The target is type A flavoprotein FprA, possibly a single domain of it.

Target sequence: MPKVVVVYLSTSGNTKAMADAIVDGANSRNADAKAVNFHEAKIEDIIAADAIAIGSSTFHYKMLPPMEKFIENLKKANVAGKVGAAFGSYGWSGEAPVMIAEKMRELGMNVIDPVLRIQYQPTEKDLDECKRLGKDIVSKVKKIAEKPTRAGSGSKLEDASVREVKMGEGGH

Starting nanobody (both chains are numbered sequentially): EVQLVESGGGLVQAGGSLGLSCSASGLTQSSFFTGWYRQAPGKQREFVARISSKGSTDYADTVKGRFTISRDNAKNTVYLQMNSLKPEDTAVYYCSSFSLAYGEYWGQGTLVTVSS

Predicted structure:
Amino acid sequence: MPKVVVVYLSTSGNTKAMADAIVDGANSRNADAKAVNFHEAKIEDIIAADAIAIGSSTFHYKMLPPMEKFIENLKKANVAGKVGAAFGSYGWSGEAPVMIAEKMRELGMNVIDPVLRIQYQPTEKDLDECKRLGKDIVSKVKKIAEKPTRAGSGSKLEDASVREVKMGEGGH
Amino acid sequence: EVQLVESGGGLVQAGGSLGLSCSASGLTQSSFFTGWYRQAPGKQREFVARISSKGSTDYADTVKGRFTISRDNAKNTVYLQMNSLKPEDTAVYYCSSFSLAYGEYWGQGTLVTVSS
Repeated sequence: MPKVVVVYLSTSGNTKAMADAIVDGANSRNADAKAVNFHEAKIEDIIAADAIAIGSSTFHYKMLPPMEKFIENLKKANVAGKVGAAFGSYGWSGEAPVMIAEKMRELGMNVIDPVLRIQYQPTEKDLDECKRLGKDIVSKVKKIAEKPTRAGSGSKLEDASVREVKMGEGGH
Repeated sequence: EVQLVESGGGLVQAGGSLGLSCSASGLTQSSFFTGWYRQAPGKQREFVARISSKGSTDYADTVKGRFTISRDNAKNTVYLQMNSLKPEDTAVYYCSSFSLAYGEYWGQGTLVTVSS
């Protein structure tokens, strides 16, 4: 069962609505998907996930600084090879999801194209597109799982998340 | 403003016990990963114990069976119970917390002195 974590930073509730619809879409395909506010995201859940979707609102043509910090900290979670997706709502411009997708690719993730951007409050049609993205995430996870010919049983992520986190290396 | 404040340090006789606390303010610890580190004079800081946001624990070999880390999310506090203390446990003890949203934070430390 694919594990999908949908992380969101939502200033007006619009990006949260998108995240919930992505979760609904993924779960309709027998995934274990959940949405979490970025403040509450646990590194152990990210390490255990097969796919991570990250959504943020755009403000002043850029990614909000708290989301920038979150993505930099993802380096500690060894996300390379996981399925990635970026999404968000916007008012004037929608650069944040595009920037998020670029950074996820830099971390070695298999990012779904295109980035899902919705202007203002999502319509029902917009939420249907979010559900479709959730389904596409699960399909990509399953497709990647079918291809590893060298992985034996070794595609497992370690569950000892405490040992995977590099706490204190800057200070030690 | 995020702050970690250690407390509970002091002077204790060898074989004795001491409990340390790491209280956090400015954030909710439910998504945090917290650890204890120590630094004796003239030595490098070393890992002591850590607890994940889900409650999984890990210990340095030198303290296994003697030290216990725990967390009370309602009080936003992580504890280190230290039993069977030895003079070589004498150090400044630091707590450090990490989350994806906020990164890494360190307290100022609390001194533990174990006399023979």

None of these binders has been made or tested, and all structures and binding effects are predictions.

## Round 1

S52D, K54N and Y102D together underperform the starting design in silico. In that design, binder S52 and K54 hydrogen-bond to target E44, K54 forms a salt bridge with target D45, and binder Y102 hydrogen-bonds to target H39. The variant has no reliable pose. Removing a positive charge and adding a negative one beside E44 and D45 plausibly contributes.

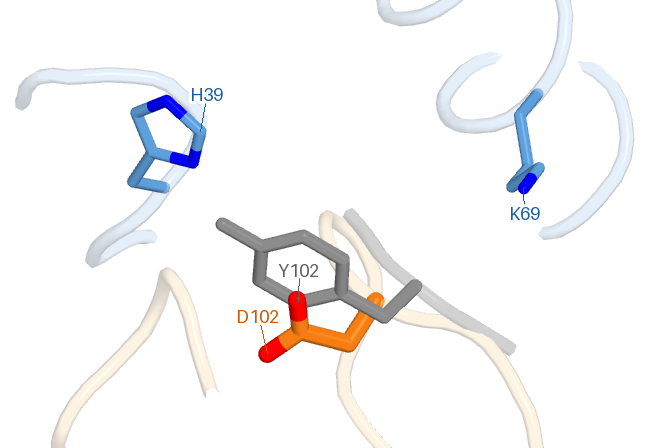
Y102D near target H39 and K69, overlaid on the earlier pose, with the old side chain gray, the new one orange and target residues blue. These views use one predicted model apiece and draw its polar contacts as dashes; the text follows the consensus of the predictions, so the two can differ.

## Round 2

With S52P, F98R and Y102R, the nanobody is predicted to bind more weakly. Binder F98, in CDR3, lies against target I43, N73, K76 and M167, a largely nonpolar setting where arginine may be unwelcome. Proline also removes the hydroxyl that S52 offers target E44. With no dependable placement for the variant, these explanations remain inferences.

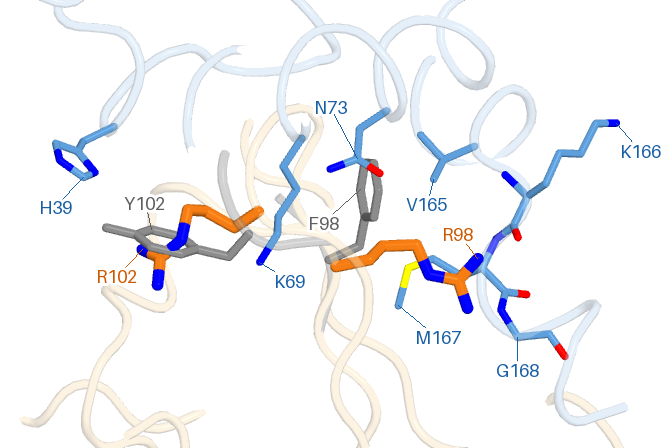
F98R and Y102R overlaid on the earlier pose, with target H39, K69, N73 and M167.

## Round 3

The combination S53I, K54D and A101S ranks lower. Binder S53 hydrogen-bonds to target E44, which an isoleucine side chain cannot do, and K54D puts a like charge opposite target D45. A101S makes a small nonpolar contact with target F38 more polar. Any of these could explain why the modelled complex becomes uncertain.

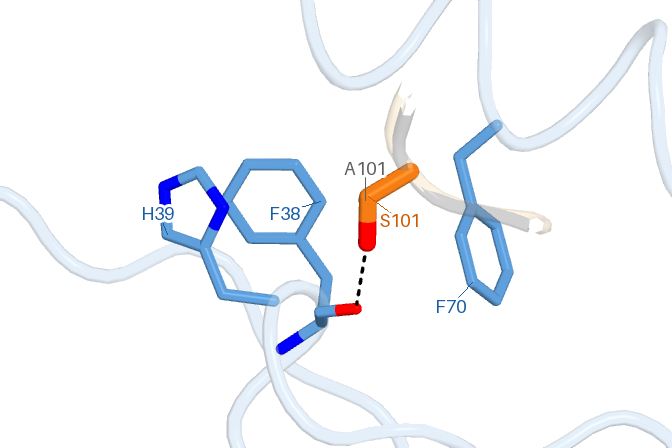
A101S beside target F38, H39 and F70.

## Round 4

S96W, S99L and G103V yield a poorer predicted binder. The original CDR3 residues only graze the target, S96 at M167 and the other two at N73. Little direct contact is at stake, so the lack of a clear pose may reflect bulkier side chains crowding or reshaping the loop.

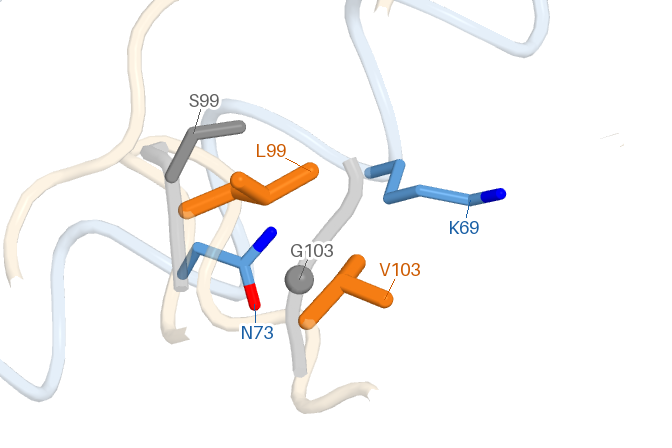
G103V and S99L overlaid on the earlier pose, near target K69 and N73.

## Round 5

Pairing S31A with F98Y is expected to hurt. Binder S31, in CDR1, hydrogen-bonds to the backbone of target H39 and rests on E40. Alanine removes its hydroxyl, while tyrosine adds one to the ring lying against target I43 and M167. The variant cannot be placed reliably, and either substitution could be responsible.

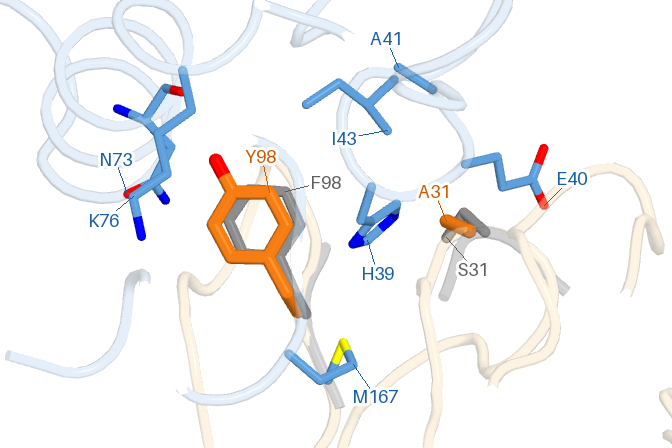
F98Y and S31A with target H39, E40, I43, N73, K76 and M167.

## Round 6

A variant carrying S31T and S96R also underperforms in silico. Threonine keeps the hydroxyl that binder S31 presents to target H39 but adds a methyl, and arginine puts a long, charged side chain near target M167. Crowding is possible at either site, though no trustworthy pose is available to show it.

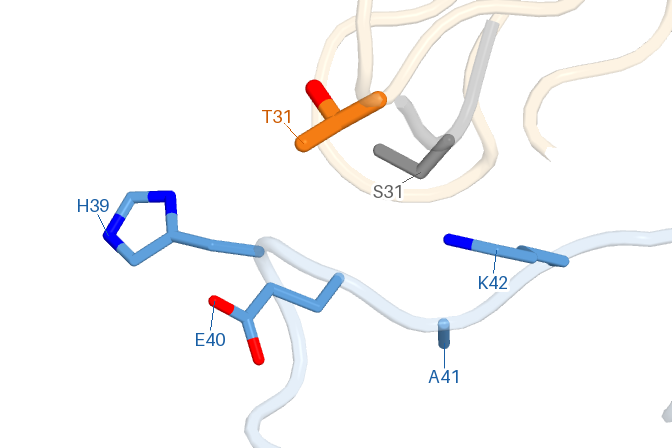
S31T beside target H39, E40, A41 and K42.

## Round 7

Weaker binding is predicted for S30R, S56P and F98V, again without a settled pose. Binder S30 brushes target K42, which could repel arginine, and binder S56 brushes target V162. Valine probably cannot cover the surface that F98 spans between target I43 and M167.

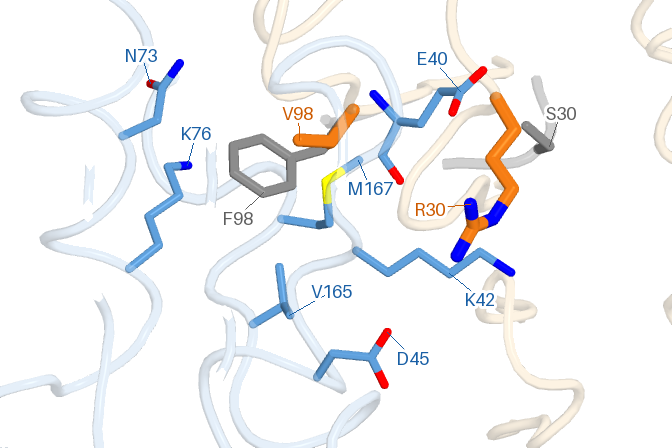
F98V and S30R overlaid on the earlier pose, with target K42, N73, K76 and M167.

## Round 8

K54D with S99N ranks lower, and its position on the target is uncertain. Binder S99 has only a glancing contact with target N73, so reversing the charge that pairs with target D45 is the likelier cause. This fits rounds 1 and 3, although K54 never changes alone.

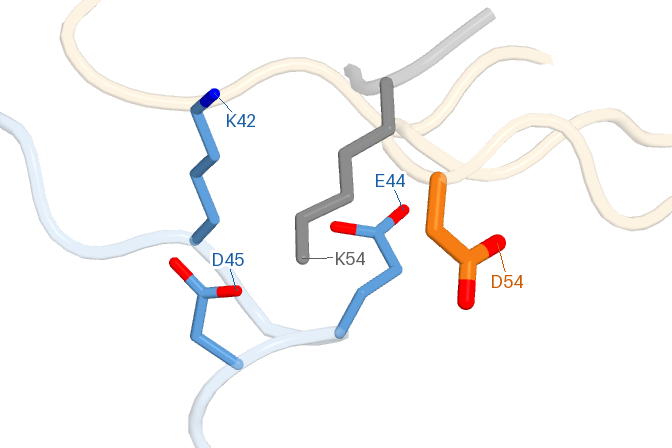
K54D near target K42, E44 and D45.

## Round 9

S97W and S99T make the nanobody a poorer predicted binder, with no convincing pose. Binder S97 has no lasting target contact and S99 only skims target N73, so the contacts do not explain the result. The starting design is still the current lead.

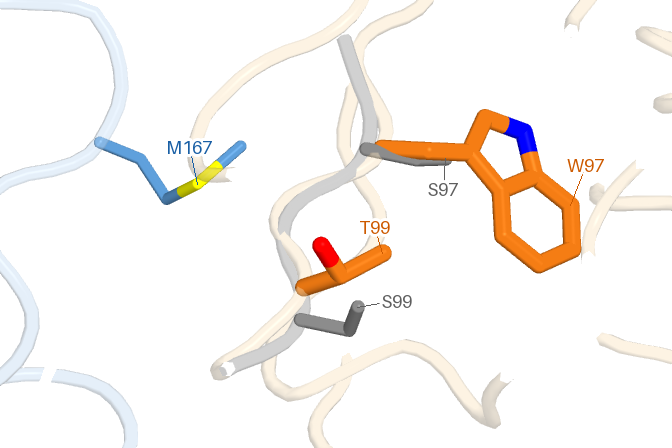
S99T and S97W overlaid on the earlier pose, with target M167.

## Round 10

F33V with S53T outperforms the starting design in silico and becomes the current lead. Binder T53 keeps the hydrogen bonds to target E44 and the contact with K42, and now also leans on E44. Binder F33 lies on target V162 and V165, whereas V33 only brushes I43 and E44.

The pose shifts, costing the hydrogen bonds from binder S52 and the K54 backbone to target E44, along with the packing of binder Y37 on target M167. The nanobody may seat better overall, but neither substitution can take sole credit.

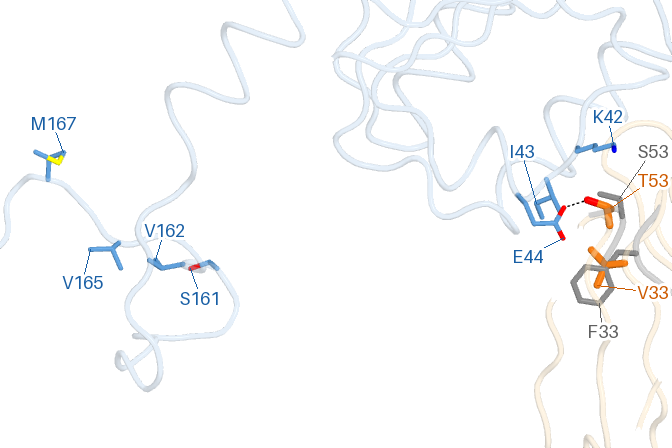
S53T and F33V with target K42, I43, E44, V162 and V165.

## Round 11

Adding Q29F, S52G and Y105S gives a design predicted to bind much more tightly, and all three are carried forward. Binder positions 29 and 105 make no sustained target contact before or after, and G52 touches target E44 less than serine does. Elsewhere, binder S31 regains its hydrogen bond to the target H39 backbone and its contact with E40. The benefit may be indirect, perhaps from glycine giving CDR2 room to settle, but the contacts do not account for its size.

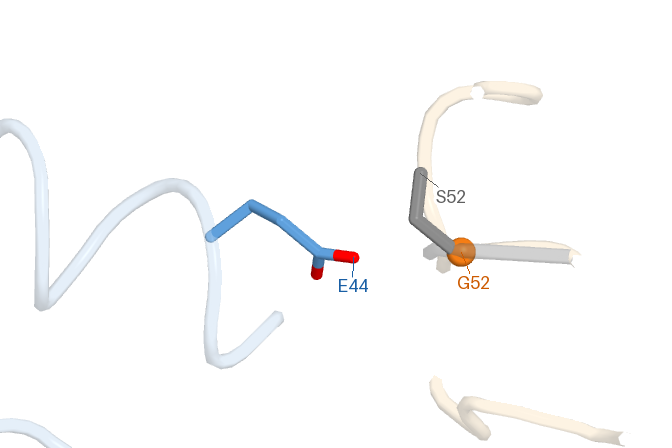
S52G near target E44, with the old binder overlaid on the new pose.

## Round 12

G52L, F98M and A101E rank far lower than the current lead and leave no credible pose. Leucine adds bulk where binder G52 skims target E44. Methionine replaces the flat ring against target I43, N73 and K76 with a flexible chain. Glutamate brings size and charge where binder A101 nestles against target F38 and H39. Each is a plausible liability.

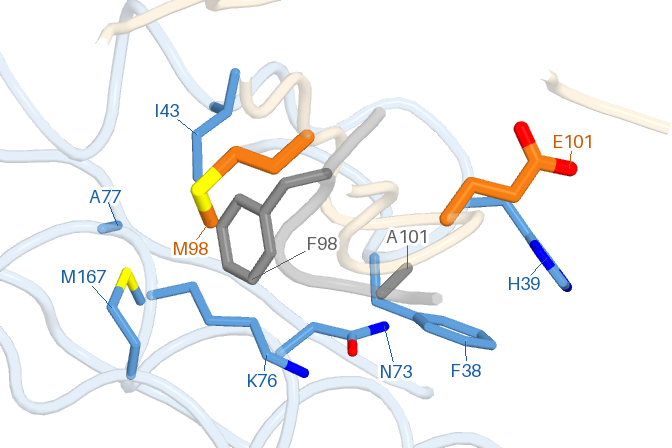
F98M and A101E with target F38, H39, I43, N73 and K76.

## Round 13

T28N, G35K and R50E leave predicted binding essentially unchanged, and the current lead stays. None of these binder positions holds a steady target contact before or after, which may be why even a charge reversal is tolerated.

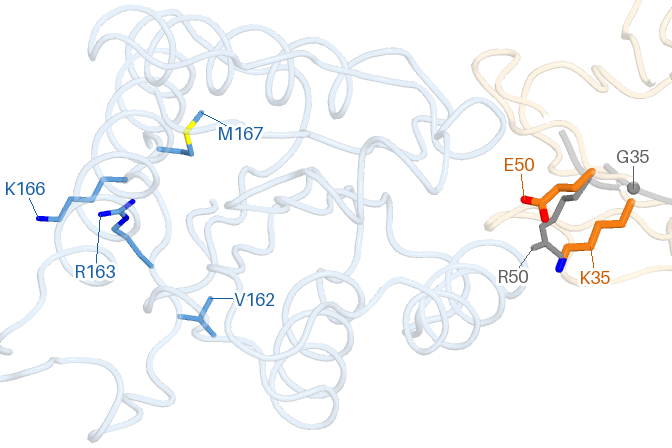
R50E and G35K near target V162, R163, K166 and M167.

## Round 14

R50V, S96N and L100Y are expected to hurt badly, and the variant finds no reliable placement. Binder R50 and S96 make no persistent contact in the current lead. Binder L100, however, sits among target I43, I46, F70, N73 and L74, with its backbone hydrogen-bonded to N73. A larger, more polar tyrosine probably fits this hydrophobic pocket poorly, making it the main suspect.

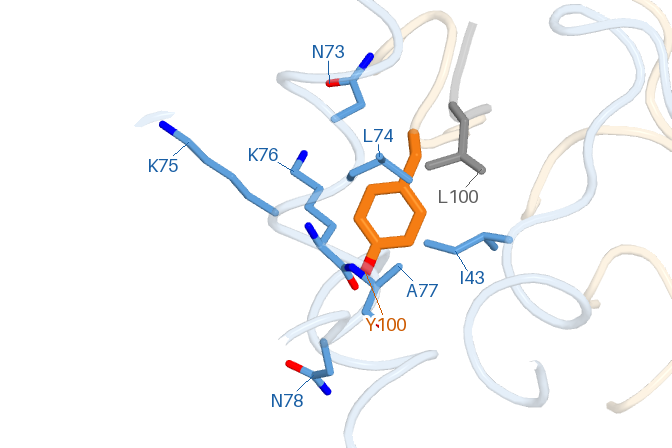
L100Y overlaid on the earlier pose, with target I43, N73, L74 and K76.

## Round 15

With S30N, D58Y and S96T, the design outperforms the current lead in silico, and the substitutions are kept. Binder N30 grazes target K42 as serine does. Positions 58 and 96 previously lack steady contacts, but Y58 now lies on target V162 and R163 and hydrogen-bonds to R163, while T96 meets target M167. Binder R50 also engages, packing on target V165 and hydrogen-bonding to the R163 and V165 backbone. Wider coverage of this stretch is the likely benefit.

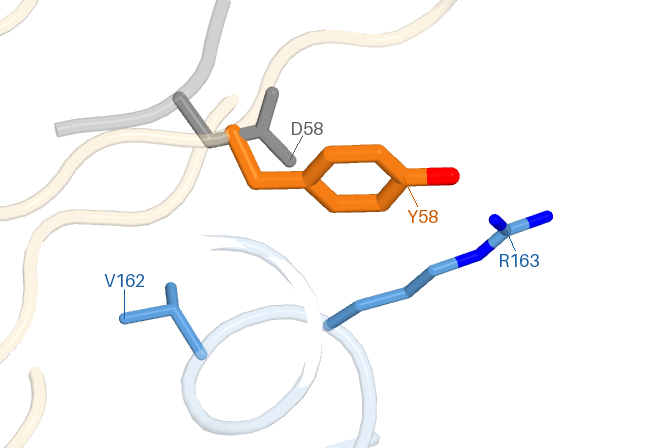
D58Y beside target V162 and R163.

## The resulting design

The round 15 design is the best overall, a far better predicted binder than the start, with a confidently modelled interface. It carries Q29F, S30N, F33V, S52G, S53T, D58Y, S96T and Y105S.

Final sequence: EVQLVESGGGLVQAGGSLGLSCSASGLTFNSFVTGWYRQAPGKQREFVARIGTKGSTYYADTVKGRFTISRDNAKNTVYLQMNSLKPEDTAVYYCTSFSLAYGESWGQGTLVTVSS

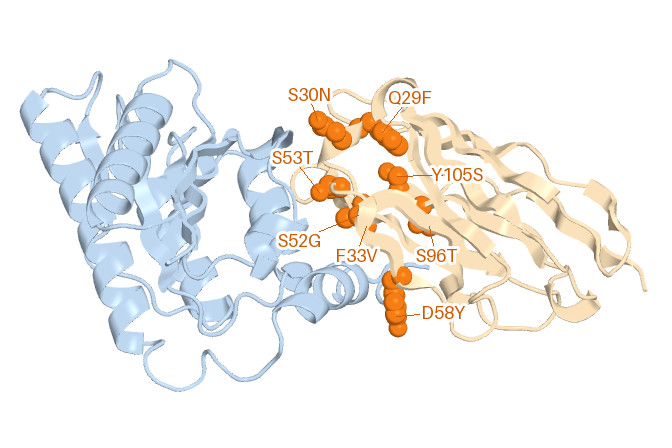
The whole final complex, with the target pale blue, the binder pale orange and side chains that differ from the start as orange spheres.

## What this target wants

The predictions favor a hydrophobic CDR3 against the target's helices: leucine at binder position 100 in the I43, I46, F70 and L74 pocket, phenylalanine at 98 reaching from I43 to M167, and a small alanine at 101 against F38. Binder Y102 rests on target H39, and binder S31 on target E40.

At target E44 and D45, they favor a hydroxyl at binder position 53 and a positive charge at 54, with glycine at 52 in the best design. Along target V162 to G168, they favor an aromatic hydrogen bonder at binder position 58, arginine at 50 to reach the target backbone, and a compact threonine at 96 joining binder Y37, E104 and W106 around target M167.

The predictions argue against acidic residues facing E44 and D45, replacing binder F98 or L100, and large side chains at binder positions 52, 96 and 101. Because every round combines substitutions, each of these preferences is an inference.